# Nanobody replacements against an SH3 domain-containing protein

The target was an SH3 domain-containing protein from Anaerococcus.

Target sequence: MILSSCQKEDDYQPQEITIHENQKEEKSDDSLQIDGLYEVTDDADIYADMDEETAFDKLEKGSFVKIEGESENGFVRVELDGDSFYIKTKYLKEI

Starting nanobody, numbered sequentially along the chain: DVQLVESGGGLVQPGGSLRLSCAASESIFSLGIMAWYRQGPGEQRELVAVINSGGNTDYADSVKGRFTISRDNAKNMVYLLMSNLRPEDTAVYYCNRLLSGPWGQGTQVTVSS

Structure prediction before any mutation:
């Protein structure tokens, strides 16, 4: 339900990051907390596996997901409303 | 808490068709994203098809164009229609929520001349 057309991007102000943060996406996998709640920072594909070719739907910016596993190759398994799937870690920020 | 029972498998000739069924207990709205997986002899279990609650689907390349996943919320059912079957489609087929366990018994599909 929250996946469809509920939220506007304007409700949440993402953290501004300077240009020297270009490695943060690759490094953030060690900082992800299992069962931690994270916000999706932009409309993002979701995947059935850790593979770019398995995209099957999208989440809207502002969705909240719970981390279920370690990130690998920029993917992490997350849960939303009882569903598990993969999303790219670069779209997640700590709340 | 959802029990999932697969059925509809069998022995079929190459080029044939089968429809697999996945019966879910109670509360189909809680099923969410559903998937069919398969595991052939000596192989790892692999994703075959996925369907979200809104009806969006995707398929493994090896079955794209031949298999169709669908759901019927009123009957608590998920289906896999398999057409133009090939010997390499021989496997035990499993239905589950995406990325979830535990696994049921599955249903055997054997494609052999």
């Amino acid at each position: 339900m929250i996946l469809s057309s509920c939220q506007k991007e304007d409700d949440y102000q993402p953290q501004e990051i300077t240009i020297h943060e270009n490695q943060k996406e690759e490094k953030s996998d060690d900082s992800l907390q299992i069962d931690g709640l994270y916000e999706v920072t932009d409309d993002a594909d979701i995947y059935a596996d850790m593979d770019e070719e398995t995209a099957f739907d999208k989440l809207e910016k502002g969705s909240f997901v719970k981390i279920e596993g370690e990130s690998e190759n920029g993917f992490v398994r997350v849960e939303l409303d009882g569903d598990s799937f993969y999303i790219k870690t670069k779209y997640l920020k700590e709340i | 808490d959802v029990q999932l029972v697969e059925s509809g498998g069998g022995l079929v000739q190459p080029g044939g068709s089968l429809r697999l069924s996945c019966a879910a207990s109670e509360s189909i709205f809680s099923l969410g994203i559903m998937a069919w997986y398969r595991q052939g002899p000596g192989e790892q279990r692999e994703l075959v098809a996925v369907i979200n609650s809104g009806g969006n689907t995707d398929y493994a390349d090896s079955v794209k164009g031949r298999f169709t996943i669908s759901r019927d919320n009123a009957k608590n059912m998920v289906y896999l229609l398999m057409s133009n079957l090939r010997p390499e489609d021989t496997a035990v087929y499993y239905c589950n929520r995406l990325l979830s366990g535990p696994w049921g018994q599955g249903t055997q599909v054997t494609v052999s001349s």

All structures here were predicted, and every binding outcome was computed from them rather than measured.

## The CDR3 loop

The replacement L99Y was predicted to impair binding. The nanobody's Leu99 had rested against target Arg77, Ser84, Phe85 and Tyr86, whereas the tyrosine variant could not be placed reliably. A larger side chain with a polar tip may have suited this patch less well. The starting design was kept.

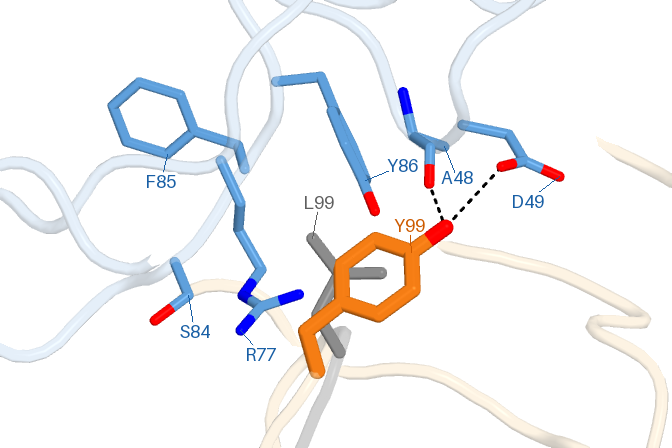
L99Y beside target Arg77, Ser84, Phe85 and Tyr86, with the old side chain gray, the new one orange and target residues blue. The close-ups each come from a single predicted structure, whose polar contacts are dashed; only those that persist from model to model count as bonds in the text.

With L98I, the modelled interaction became much weaker. Leu98 of CDR3 had packed against target Ala48 and Phe56, and the variant had no dependable binding position. Isoleucine is similarly hydrophobic but branches nearer the backbone, so shape probably mattered.

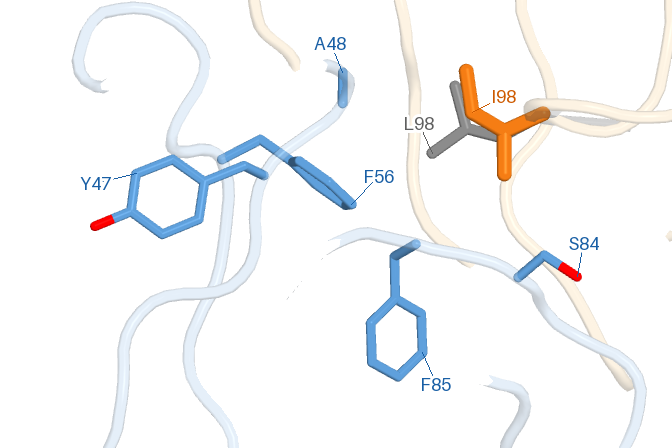
L98I laid onto the earlier pose, near target Ala48 and Phe56.

L99D was predicted to diminish binding sharply, and left the complex uncertain. Aspartate is short and charged, and probably could not replace leucine's nonpolar contact with the target's Phe85 and Tyr86.

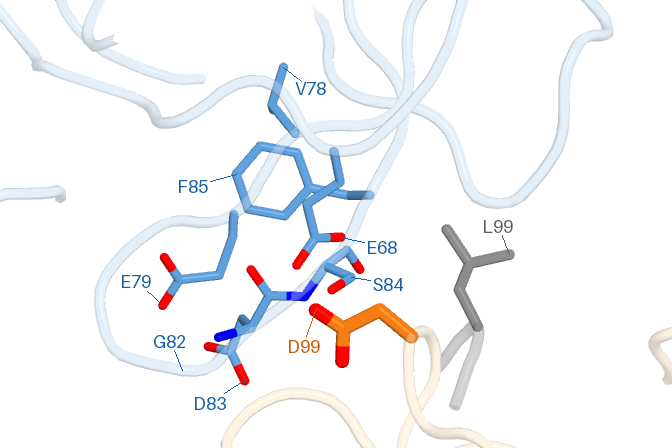
L99D laid onto the earlier pose, near target Asp83, Ser84 and Phe85.

Combining V50I and L98I ranked far worse. The nanobody's Val50, in CDR2, and Leu98 had both touched target Phe56, but the variant yielded no trustworthy arrangement. Since L98I alone had already ranked far worse, the effect of enlarging Val50 remained unknown.

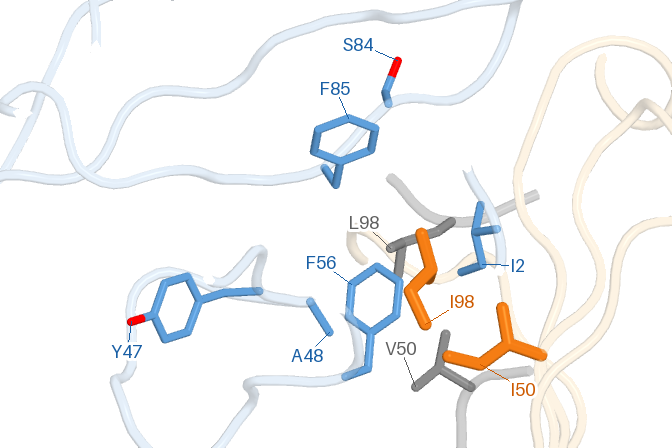
V50I and L98I near target Ala48, Phe56 and Phe85.

Together, N56F and L98R were predicted to impair binding severely, with no reliable placement. The pair removed a hydrogen bond from CDR2 Asn56 to target Asp57 and put a charge where Leu98 had made nonpolar contacts. Either could have been costly, and the starting design remained the best so far.

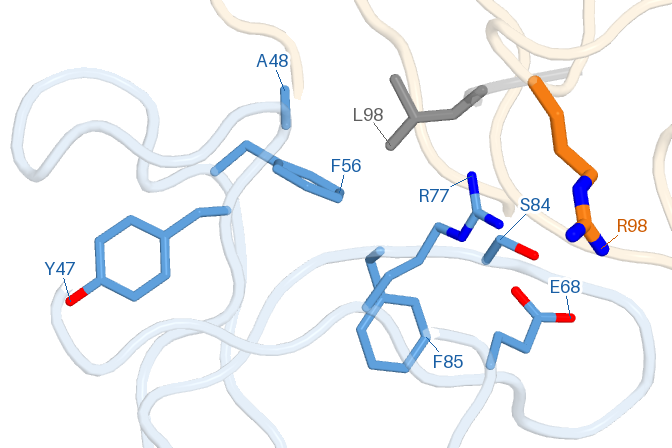
L98R laid onto the earlier pose, near target Ala48 and Phe56.

## Position 58 and the CDR3 contacts

D58Y with L99F was predicted to improve binding. In CDR2, Asp58 had only grazed the target from Glu53 to Phe56, whereas Tyr58 packed against Thr54. In CDR3, Phe99 kept leucine's partners and also reached target Ala48. Removing a negative charge near Glu53 may have helped, but the nanobody also shifted, and neither replacement could be credited from this variant alone. Both were carried forward.

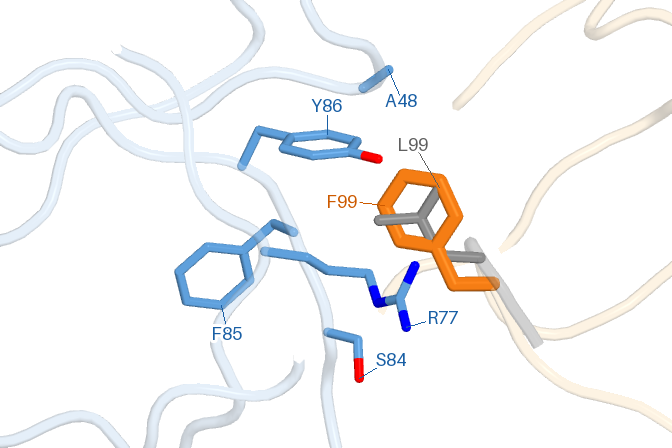
L99F among target Ala48, Arg77, Ser84, Phe85 and Tyr86.

Y58N weakened the modelled interaction relative to this new best design. The nanobody moved, and Asn58 exchanged tyrosine's contact with target Thr54 for packing against Ala55 and Phe56 and a hydrogen bond to the Ala55 backbone. These contacts apparently did not make up for the broad aromatic ring, so Tyr58 stayed.

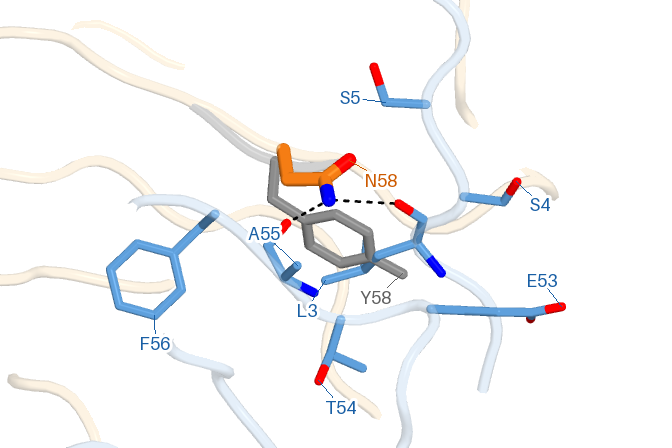
Y58N near target Thr54, Ala55 and Phe56, with the old binder laid onto the new pose.

The variant carrying R97S and L98S ranked far worse and could not be positioned with confidence. The nanobody's Arg97 had hydrogen-bonded to the backbone of target Gly82, while Leu98 had covered Ala48 and Phe56. Serine probably offered too little reach or nonpolar surface, although the two losses could not be separated.

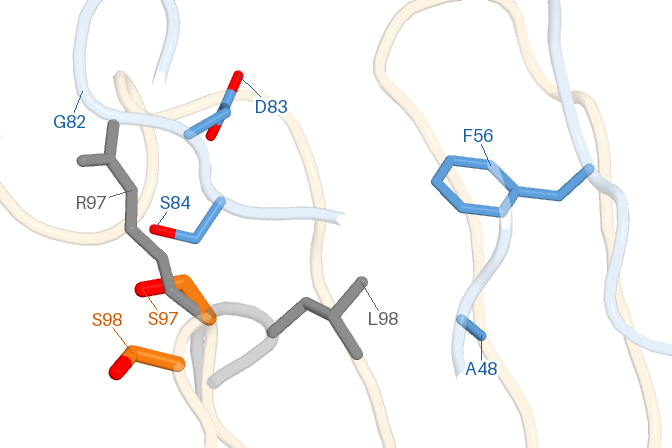
R97S and L98S laid onto the earlier pose, near target Ala48, Phe56, Gly82 and Asp83.

L98R on its own was predicted to diminish binding greatly, again without a credible complex. A long, charged side chain was therefore disruptive here even with the nanobody's Asn56 intact, presumably because the surface formed by target Ala48 and Phe56 needed a closely fitting nonpolar partner.

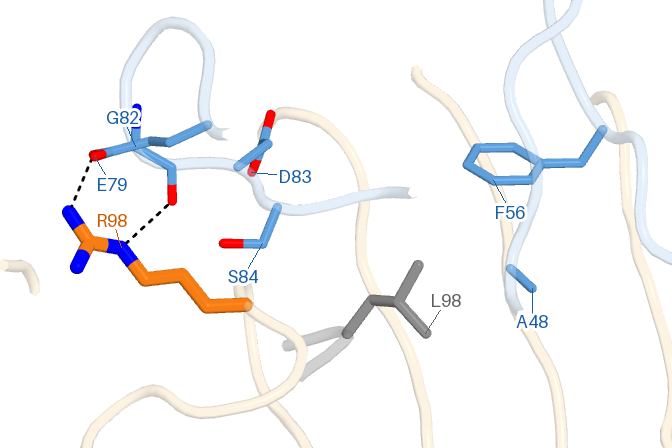
L98R near target Ala48, Phe56 and Asp83.

## CDR1 and the contacts with target Asp57

G32S, in CDR1, was predicted to impair binding and was not kept. Glycine and serine both merely brushed target Asp83, so the contacts did not explain the result. The loop may have relied on glycine's backbone freedom.

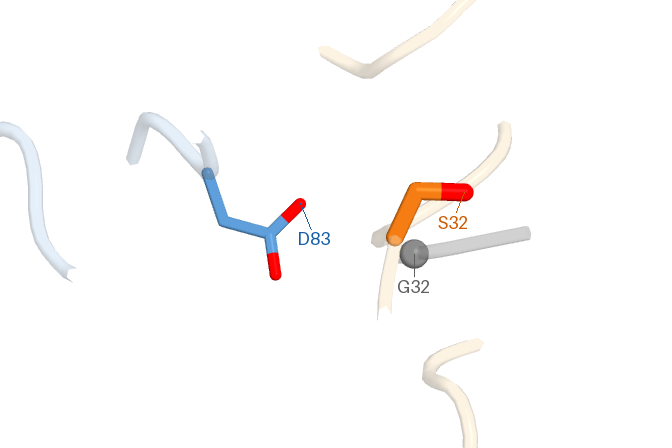
G32S beside target Asp83.

N52A, in CDR2, was predicted to boost binding. Asn52 had packed against target Phe56 and hydrogen-bonded to Asp57, whereas Ala52 gave up the bond and packed against both residues. A small methyl group may have fitted more snugly, and an exposed hydrogen bond often contributes little because water competes for it. This variant became the best design so far.

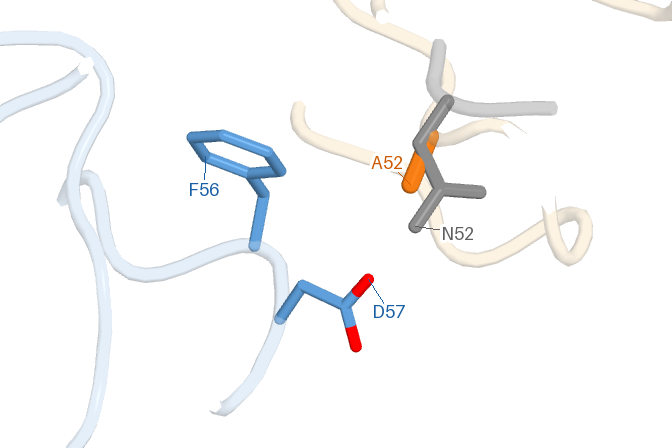
N52A beside target Phe56 and Asp57.

With G54A and N56K, both in CDR2, the modelled interaction became far weaker. Position 54 made no lasting target contact before or after. Lys56 still packed against target Asp57 and replaced asparagine's hydrogen bond with a salt bridge, so the contacts offered no clear explanation. The cost could have come from restricting the loop at glycine or from accommodating the long lysine.

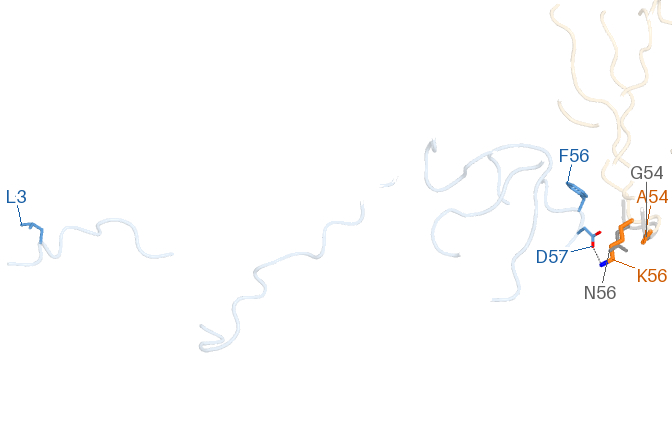
G54A and N56K near target Phe56 and Asp57.

I33N together with V50I ranked far worse, and no convincing complex emerged. Ile33 of CDR1 had packed against target Phe56, Asp83 and Phe85 and made a backbone hydrogen bond to Asp83. Polar asparagine was probably a poor partner for the two rings, though Ile50 might also have crowded Phe56. Neither replacement was retained.

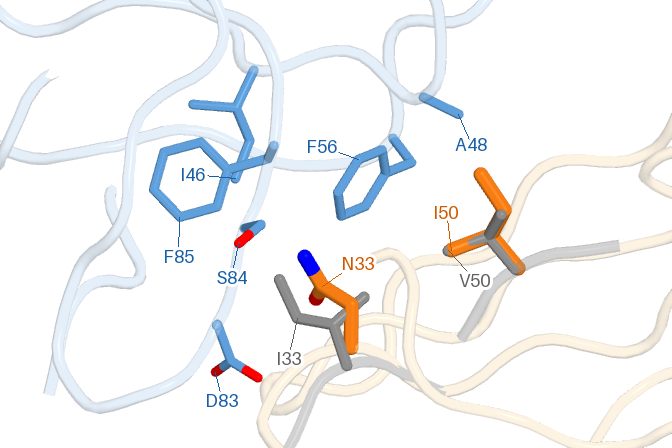
I33N and V50I laid onto the earlier pose, near target Phe56, Asp83 and Phe85.

## The packing around target Phe56 and Phe85

F99L, which restored the original CDR3 residue, was predicted to improve binding and was carried forward. Leu99 lost phenylalanine's contact with target Ala48 but kept Arg77, Ser84, Phe85 and Tyr86. The smaller aliphatic side chain apparently fitted better despite its shorter reach. This suggested that the earlier gain from D58Y with L99F had come from Tyr58.

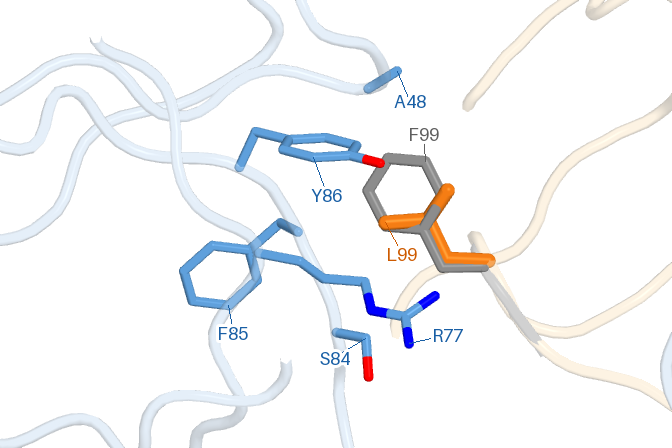
F99L near target Arg77, Ser84, Phe85 and Tyr86, with the old binder laid onto the new pose.

I33V with Y58D was predicted to diminish binding substantially. The nanobody's Val33 kept its contacts with target Phe56 and Asp83, including the backbone hydrogen bond, but no longer reached Phe85. Asp58 still touched target Thr54 and Phe56 but lost tyrosine's packing against Glu53, and returned a negative charge to that neighborhood. Either change could have contributed.

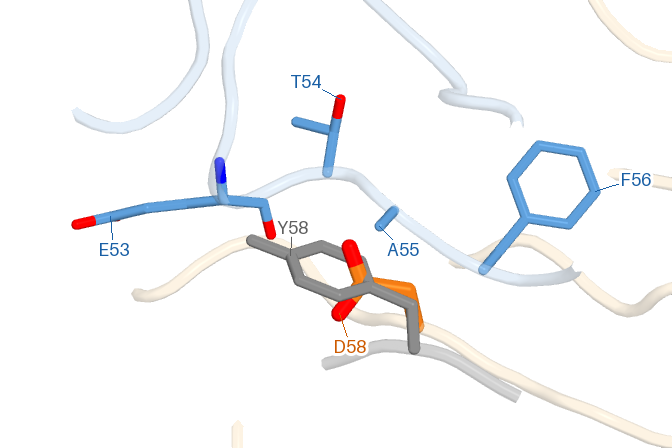
Y58D near target Glu53, Thr54 and Phe56.

L98I, now made in the best design so far, ranked worse. This time the complex could be modelled, and the nanobody's Ile98 touched target Ala48 and Phe56 just as leucine had. The unchanged partners did not explain the decline, although a poorer fit of the differently branched side chain would agree with the earlier result.

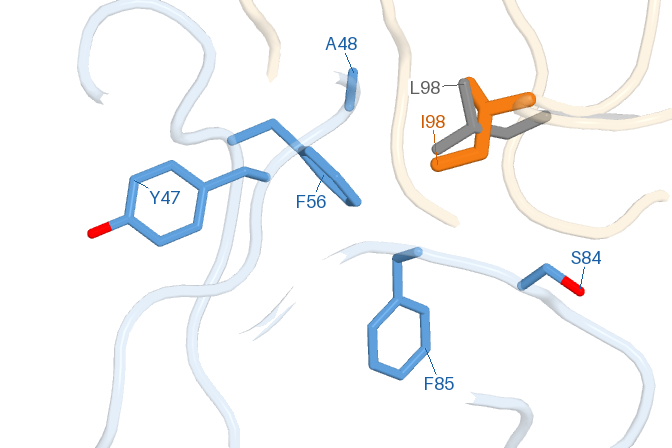
L98I beside target Ala48 and Phe56.

N56V made the modelled interaction much weaker. The nanobody's Asn56 had hydrogen-bonded to target Asp57, whereas valine could not and only skimmed target Phe56. The packing of nanobody Ala52 against Asp57 disappeared too, suggesting that the hydrogen bond had helped hold CDR2 against the target. Asn56 was kept.

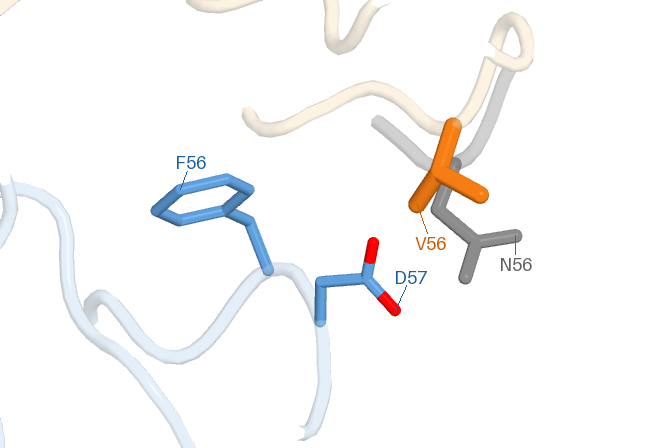
N56V near target Phe56 and Asp57.

## The resulting complex

The best design overall differed from the start only by N52A and D58Y. It ranked far better than the starting nanobody, and its interface was predicted with confidence.

Final sequence: DVQLVESGGGLVQPGGSLRLSCAASESIFSLGIMAWYRQGPGEQRELVAVIASGGNTYYADSVKGRFTISRDNAKNMVYLLMSNLRPEDTAVYYCNRLLSGPWGQGTQVTVSS

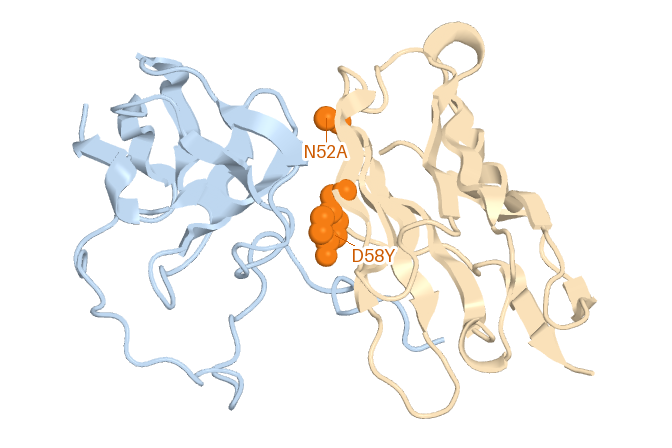
The whole final complex, with the target pale blue, the nanobody pale orange and the side chains that differ from the start as orange spheres.

## What the target wants from a binder

The predictions favored close nonpolar packing around target Phe56, supplied by nanobody Ile33, Val50, Ala52 and Leu98, with Ile33 also reaching target Phe85. Leucine was preferred at position 98 over isoleucine and arginine. It was also preferred at position 99, against the target's Arg77 and Ser84 to Tyr86, over aromatic rings and aspartate. Position 52 favored small alanine over asparagine, while position 58 favored a broad tyrosine along target Glu53, Thr54 and Phe56.

Polar contacts bordered this core. Nanobody Asn56 hydrogen-bonded to target Asp57, and Arg97 bonded to the backbone of target Gly82 and formed a salt bridge with Asp83. The predictions supported keeping Asn56 and Gly32. The evidence for keeping Ile33, Val50, Gly54 and Arg97 was less direct, since each was changed only alongside another residue. Framework Asp61 remained near the like charge of target Glu53 and was never tested.

Overall, the predictions argued against charged side chains at the nonpolar sites, extra bulk at position 99, and a nonpolar residue in place of Asn56. They also argued against choosing a replacement just because it added a hydrogen bond or salt bridge.